# Fitting a nanobody to a Microbacterium polyketide cyclase / dehydrase and lipid transport protein

The chemical problem at this site is that greasy and polar surfaces lie side by side. The target, a polyketide cyclase / dehydrase and lipid transport protein from Microbacterium, presents tryptophans and leucines next to arginines and exposed backbone. A binder has to cover the nonpolar groups without stripping water from polar ones that it cannot pair with.

Every structure here is a model, and every verdict on binding is computed rather than measured.

Target sequence: MDHRYGFVSRWTVGAPRERCWDEVERMLRPGGSGAHWWPGVTVSDGPALLAAGEGLTLIVRSPLGYRLRVRLRLTEVVAGEMLAASSTGDLRGAGSLMIEPGAAAGESVLTIRWDVATTRAWMNATGWLLRPAFERAHTRVMAHGEAGLRRALDGSV

Starting nanobody: EVQLVESGGRLVRTGGSLRLSCAASGRTLSDFLVGWFRQAPGKEREVVAAIFWITGKTWHADFVKGRFTISRDNAKNTVYLQMNSLKPEDTAVYYCAALDVNGDDPATFEYWGQGTQVTVSS

This is the structural model for those sequences.
């Protein structure tokens, strides 16, 4: 049985694209020790420079209590605008983040897309039952990310 | 290694209530998805309810929703199944089972109790 998920999240934040990019870059690079703005998501083996071909590992702590280890390989990087990556590990597929100007001046919209399949046997064996819970967990993780980014941008006056 | 022991199964009348307990030993359940299953004679085992231990998030099968409630007691390392409005079709052996969601990657629940018999009479 194919255990594929397609997610799109849109975050609207009150900051220009460049500041949003700086916070995303800060989260993904090595040496960003301490205060990551995305609770429950940590980055290991992040590249010194975000560039196509570079890799990083995400460790995502689900609000349900399980952890996912996801290896990303950047496939496209346009500074200030977008990241695209392929993924392996616990989620196999692709993801992207795009930053665009929002409707109001000084506002940006971040669109995060995630098209992946779970590879953990227990998730695949329980997906017929727990798929809605897994979907809600993803939504919660993304909501924490949006709130965290807003806080980071508010504190970086 | 986790050991699970169910208790509380007995004969009750239709419409009655019963609480099952599942005590765990060997390890704390902090990384586990814990479930209640049941198996009636001649039928396949089916999931009744489940709880992600660390967060307390729960799931209940549709056929028991509103009647059964899974819960936990962290201090006692114990999972409960409160069963209300019991019907004869709830007659089964009830099993507690646990799956480590952060350890090895098993395709099924790894640890099982011995089961406790629930019988619901007309």
């Amino acid at each position: 049985m194919d255990h594929r998920y397609g997610f799109v999240s849109r975050w609207t934040v009150g900051a220009p694209r460049e500041r949003c990019w700086d916070e995303v870059e800060r989260m993904l690079r090595p040496g960003g020790s301490g205060a990551h703005w995305w609770p429950g998501v940590t980055v290991s083996d992040g590249p010194a420079l975000l560039a196509a071909g570079e890799g990083l590992t995400l460790i995502v702590r689900s609000p349900l209590g399980y952890r996912l280890r996801v290896r990303l390989r950047l496939t496209e990087v346009v500074a200030g605008e977008m990241l695209a990556a392929s993924s392996t590990g616990d989620l196999r597929g692709a993801g992207s983040l795009m930053i665009e100007p929002g409707a109001a001046a000084g506002e940006s919209v971040l669109t995060i897309r995630w098209d992946v399949a779970t590879t953990r046997a227990w998730m695949n064996a329980t997906g017929w039952l727990l798929r809605p819970a897994f979907e809600r967990a993803h939504t919660r993780v993304m909501a924490h990310g949006e709130a965290g980014l807003r806080r980071a941008l508010d504190g970086s006056v | 290694e986790v050991q699970l022991v169910e208790s509380g199964g007995r004969l009750v009348r239709t419409g009655g209530s019963l609480r099952l307990s599942c005590a765990a030993s060997g390890r704390t359940l902090s990384d586990f998805l814990v479930g209640w299953f049941r198996q009636a004679p001649g039928k396949e085992r089916e999931v009744v309810a489940a709880i992600f231990w660390i967060t307390g998030k729960t799931w209940h099968a549709d056929f028991v929703k509103g009647r059964f409630t899974i819960s936990r007691d962290n201090a006692k390392n114990t999972v409960y199944l409160q069963m209300n409005s019991l019907k004869p079709e709830d007659t089964a052996v009830y099993y507690c089972a646990a799956l480590d969601v952060n350890g090895d990657d098993p395709a099924t629940f790894e640890y099982w109790g011995q089961g406790t018999q629930v019988t619901v009479s007309s």

Residues are numbered sequentially along each chain, not by an antibody scheme. Each mutant is made from, and compared with, the working design, meaning the best one so far.

## 1. N102D

N102, in the binder's CDR3, hydrogen-bonds to the backbone of target strand residues G65 and R67 and lies against Y66 and R67. With aspartate here, predicted affinity is lower, so the starting design stays. The mutant has no reliable pose to inspect. Aspartate is nearly the same shape but lacks the amide NH2, which suggests that donating a hydrogen bond matters.

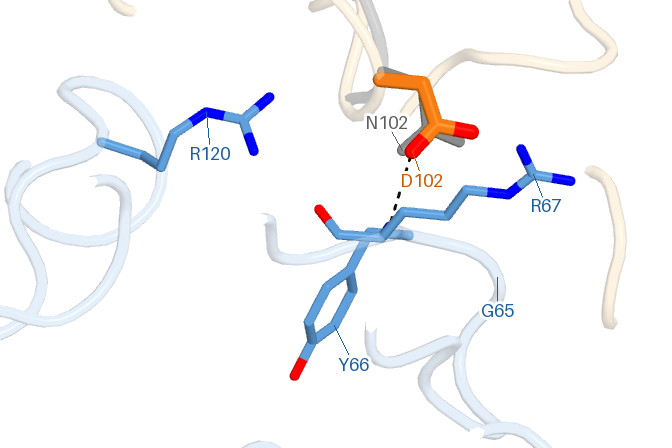
N102D, with the old side chain in gray, the new one in orange and target G65, Y66, R67 and R120 in blue. Throughout, dashed lines are the polar contacts of just the one model drawn; the text counts only contacts that most of the models share.

## 2. F52W

This change enlarges F52 of CDR2, which sits among target L64, W122 and L130. The calculation strongly disfavors it, and phenylalanine is kept. The new contacts are uncertain, but an indole may simply be too large for a space that suits a phenyl ring.

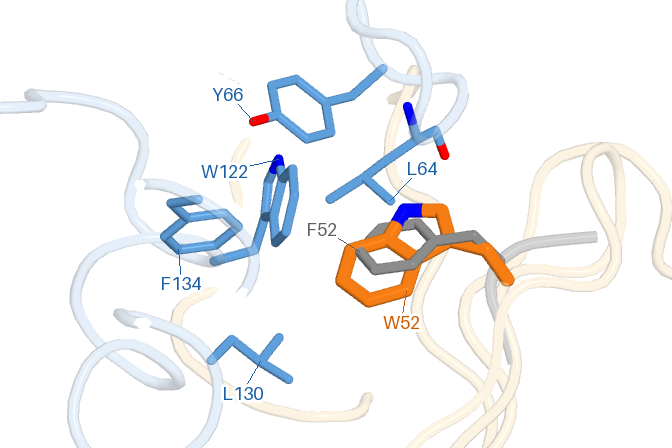
F52W with target L64, Y66, W122, L130 and F134.

## 3. N102Y

Tyrosine replaces the CDR3 amide that bonds to the backbone of target G65 and R67. The predicted effect is strongly negative, and the change is dropped. No dependable binding mode emerges. A bulky ring with a distant hydroxyl probably cannot reproduce asparagine's close approach to the strand.

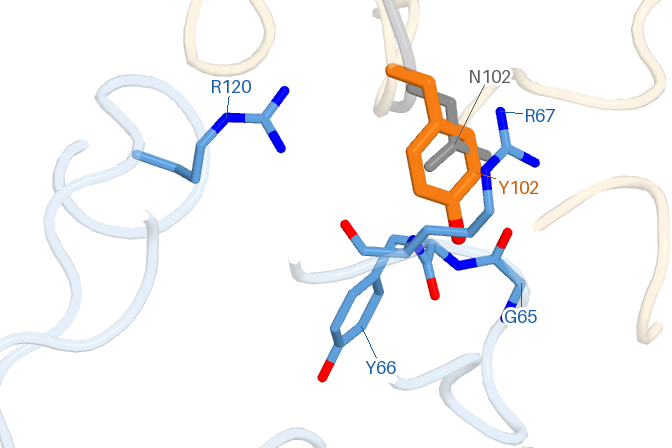
N102Y laid onto the earlier design's pose, beside target G65, Y66, R67 and R120.

## 4. W53F

W53 in CDR2 has no consistent contact with the target, and here it becomes a smaller aromatic. Predicted affinity is higher, and W53F enters the working design. F53 makes no steady contact either, so the contacts do not explain the gain. An effect on loop shape is possible.

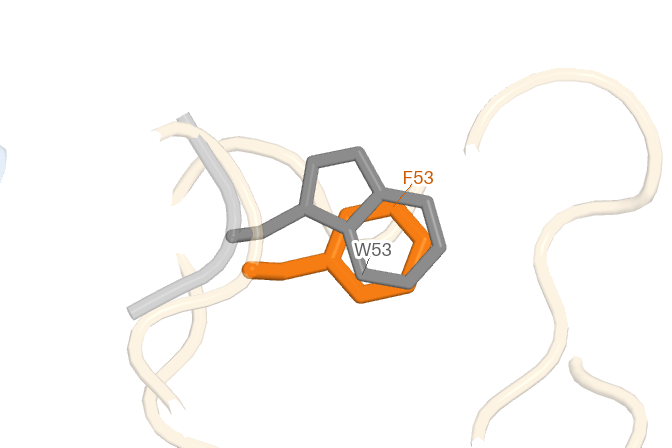
W53F, with no target residue close enough to be drawn.

## 5. A107D

A107 in CDR3 only grazes target helix residues A121 and A125. Aspartate is predicted to be highly deleterious, so alanine remains. The model cannot place this mutant reliably. One plausible reason is that a carboxylate beside these alanines loses hydration and finds no charged partner.

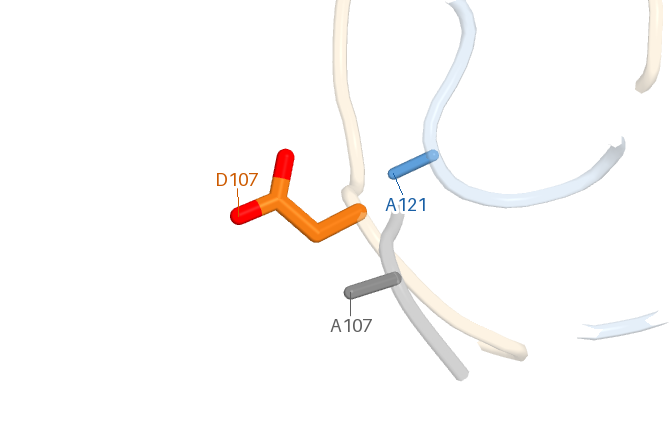
A107D beside target A121.

## 6. N102L

In the working design, binder N102 still bonds to the backbone of target G65 and R67 and rests against R67. Leucine lowers predicted affinity sharply and is not kept. There is no trustworthy pose, but leucine is of similar size and has no side-chain hydrogen bonding, which suggests that filling this space is not enough.

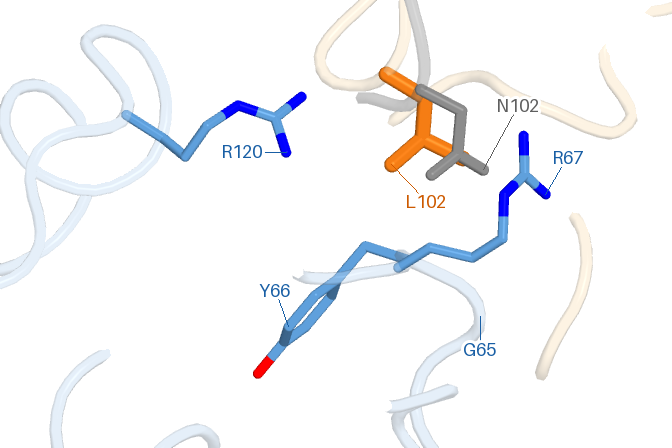
N102L overlaid on the earlier design's pose, with target G65, Y66, R67 and R120.

## 7. P106W

The backbone of CDR3 residue P106 hydrogen-bonds to the backbone of target W122. Tryptophan is heavily disfavored by the calculation, and proline stays. The mutant's placement is unresolved. Any residue could supply the same carbonyl, so the likely cost is lost loop rigidity, added bulk or both.

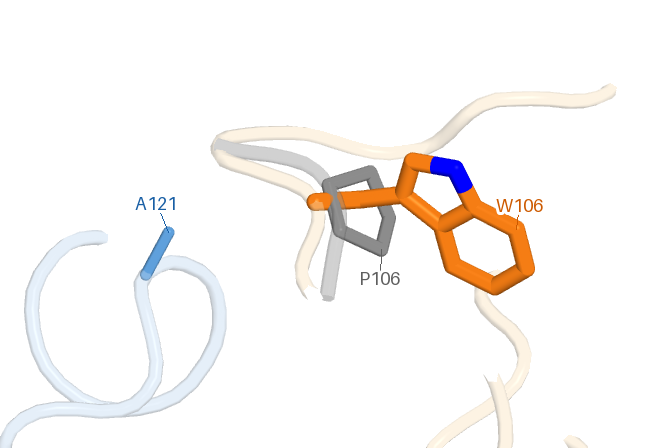
P106W next to target A121.

## 8. L33V

L33 in CDR1 lightly brushes target W122, T126 and L130. Shortening it to valine has a large negative predicted effect, so leucine is retained. No clear pose results, and such faint contacts hardly explain the size of the loss. Leucine may also support the neighboring binder loops.

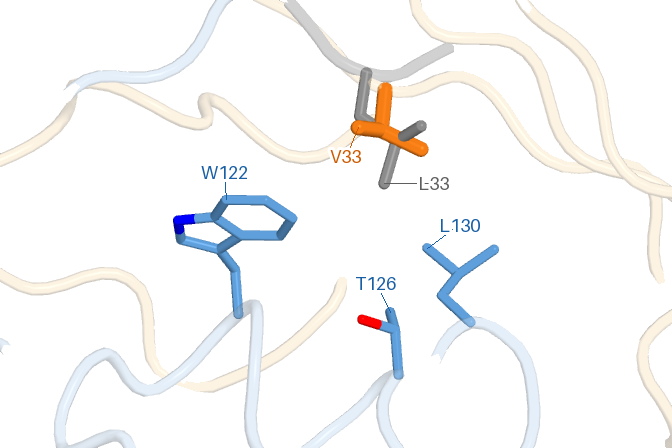
L33V with target W122, T126 and L130.

## 9. V101W

V101 in CDR3 nestles against target Y66 and W122, while its backbone hydrogen-bonds to R120 and W122. With tryptophan, predicted affinity is much lower, and the working design is unchanged.

W101 adds contact with target G65 but loses the backbone bond to W122. Binder L33 and W59 gain contacts with target L130 and L129, respectively, yet binder N102 loses its bonds to the strand and its packing against target R67. The large ring seems to gain surface by displacing more valuable polar interactions.

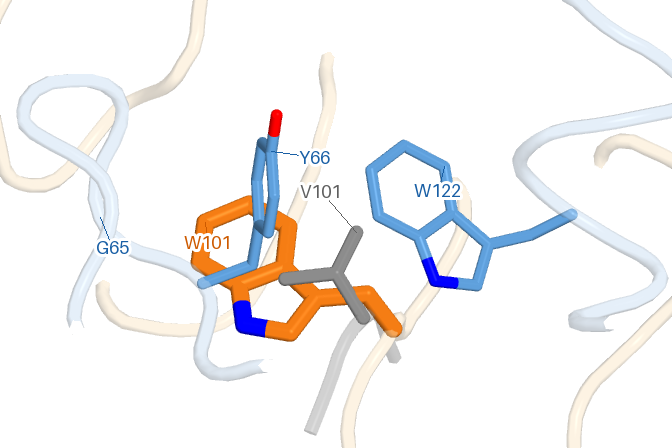
V101W with target G65, Y66 and W122.

## 10. D105Y

D105 in CDR3 forms a salt bridge with target R120, lies against R120 and A121, and hydrogen-bonds to the backbone of A121 and W122. Tyrosine is predicted to be severely deleterious and is set aside. The mutant has no convincing pose. A carboxylate suits both an arginine and the free NH groups at the start of a helix, and a neutral phenol probably cannot do both jobs.

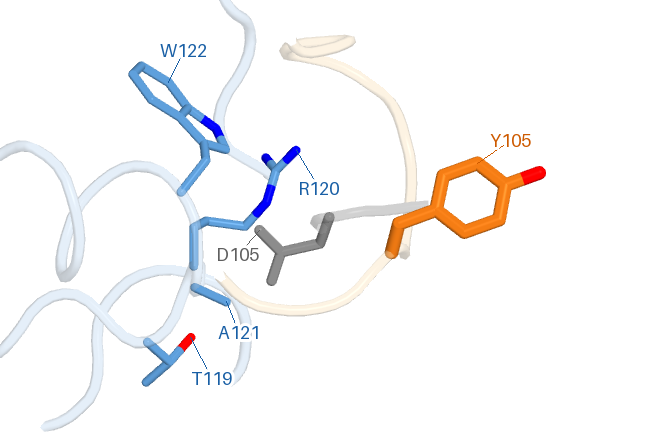
D105Y laid onto the earlier design's pose, with target T119, R120, A121 and W122.

## 11. K57Y

K57 in CDR2 touches target L64, with its positive charge near target R140. The calculation favors tyrosine, and K57Y is carried forward.

Y57 keeps the contact with target L64 and reaches A133. Binder N102 regains target Y66, while binder V47, F52 and W59 lose contact with target L129, Y66 and L130, respectively. The gain likely reflects relief of charge repulsion, better nonpolar packing or both, since this change does not separate them.

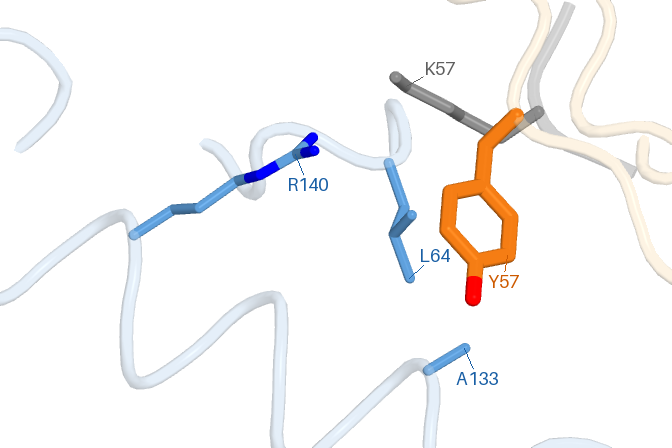
K57Y with target L64, A133 and R140.

## 12. V101L

Leucine adds one carbon to binder V101, which contacts target Y66 and W122. The predicted effect is negative, so valine stays. L101 keeps those contacts and its backbone bonds, and also touches target G65. However, binder F52 loses target W122, and binder T55 loses its bond to target L64. As with tryptophan, extra bulk here appears to disturb other parts of the interface.

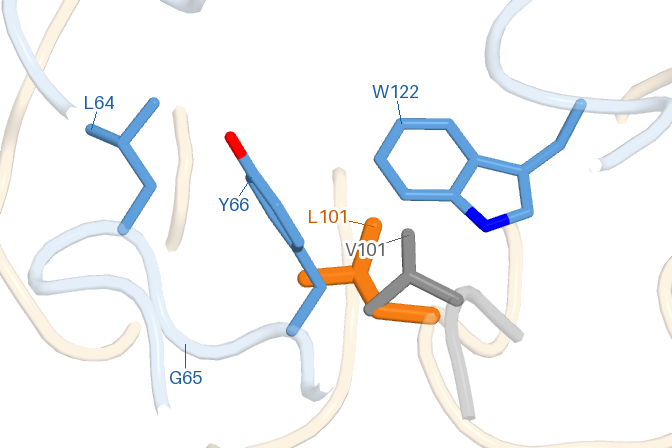
V101L with target L64, G65, Y66 and W122.

## 13. L99W

L99 in CDR3 leans on target W122. Predicted affinity falls with tryptophan, and the change is not adopted.

W99 reaches target A125 as well as W122, and the pose shifts. Binder L33 and V47 gain helix contacts, but binder Y57 loses target A133, and the hydrogen bonds from binder T55 to target L64 and from binder V101 to target W122 disappear. The ring may wedge the nanobody away from a better fit.

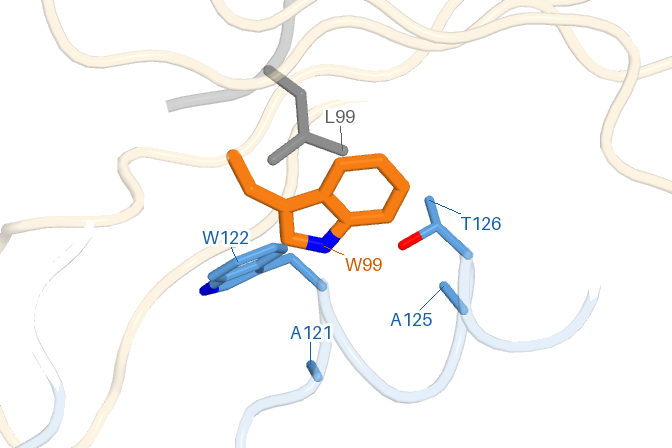
L99W with target A121, W122, A125 and T126.

## 14. T55A

T55 in CDR2 rests on target L64 and hydrogen-bonds to its backbone. Alanine is predicted to be beneficial and joins the working design. A55 keeps the packing without the hydrogen bond, and binder L33 now presses against target L130. Perhaps that bond did not repay the cost of desolvating the hydroxyl, or the smaller residue lets the surfaces settle together.

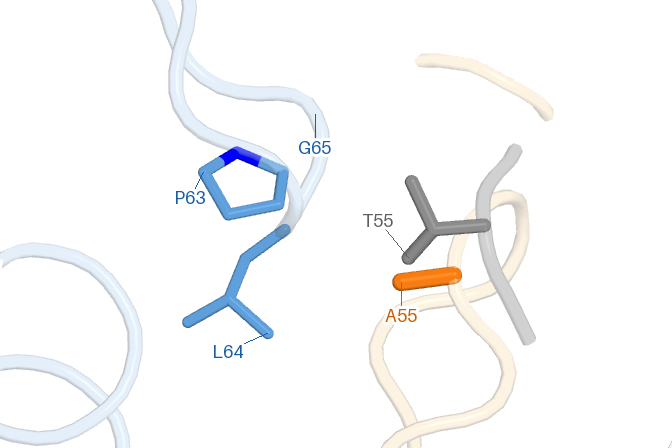
T55A with target P63, L64 and G65.

## 15. N102S

Serine puts a shorter polar group in place of binder N102, which bonds to the backbone of target G65 and R67 and contacts Y66 and R67. The calculation disfavors it by a wide margin, and asparagine remains. S102 loses the strand and only skims target R120, while binder V101 loses its backbone bond to target W122. Serine can donate a hydrogen bond, but it apparently lacks the reach.

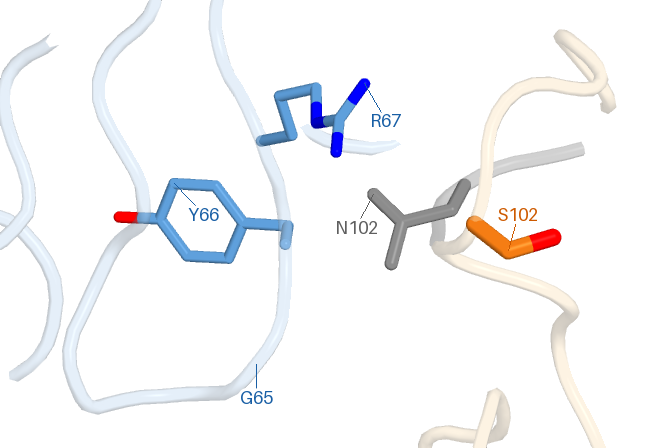
N102S with target G65, Y66 and R67.

## 16. D105Y

This change recurs in a working design that now includes Y57 and A55. Binder D105 still pairs with target R120 and the backbone of A121 and W122. Predicted affinity is lower, though the drop is smaller than in mutant 10, and aspartate is kept. Y105 makes no lasting contact with the target, which supports the idea that tyrosine cannot replace the carboxylate's interactions.

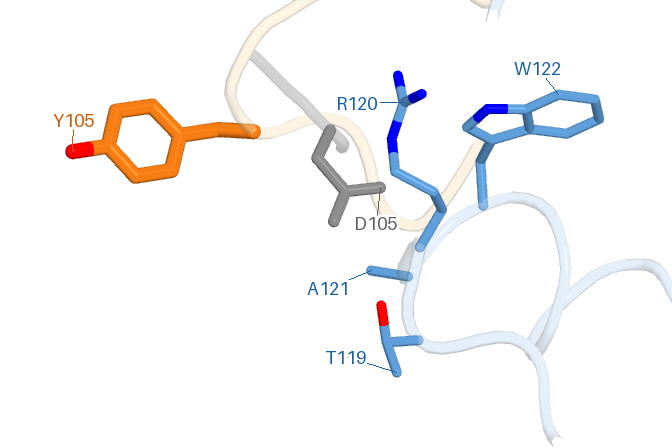
D105Y with target T119, R120, A121 and W122.

## What the predictions favor at this site

The best design is mutant 14, carrying W53F, K57Y and T55A. Its predicted affinity is much higher than that of the start, and its interface is modelled with confidence.

Final nanobody: EVQLVESGGRLVRTGGSLRLSCAASGRTLSDFLVGWFRQAPGKEREVVAAIFFIAGYTWHADFVKGRFTISRDNAKNTVYLQMNSLKPEDTAVYYCAALDVNGDDPATFEYWGQGTQVTVSS

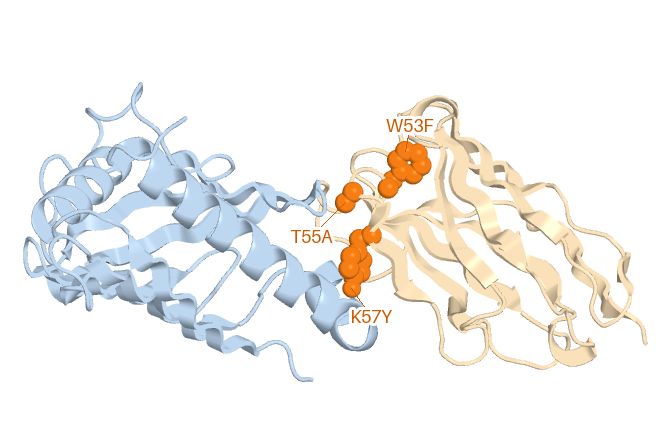
The whole final complex, with the target in pale blue, the binder in pale orange and side chains that differ from the start as orange spheres.

The predictions favor a CDR3 with precisely placed polar groups. Binder position 102 needs asparagine's apparent combination of reach and hydrogen bonding against the target strand, since aspartate, tyrosine, leucine and serine all fall short. Position 105 favors aspartate, which engages both target R120 and the adjoining helix backbone. Proline at 106 and alanine at 107 are strongly preferred to the bulky and charged replacements tried there.

Around target W122, the calculation prefers moderately sized hydrophobic residues, namely binder F52, L99 and V101. Tryptophan is disfavored at each, even where it adds contacts. Binder L33, next to target L130, is best not shortened to valine. Binder V47 and W59 cover the target's W128 and L129 patch, although neither is varied here.

CDR2 is where the predicted gains lie. It favors phenylalanine over tryptophan at 53, for reasons the contacts do not reveal, along with a small nonpolar residue at 55 against target L64 and a neutral aromatic at 57. The things to avoid, by these predictions, are positive charge near target R140, a carboxylate at binder 107, and extra bulk that disturbs the hydrogen bonds to the target's backbone.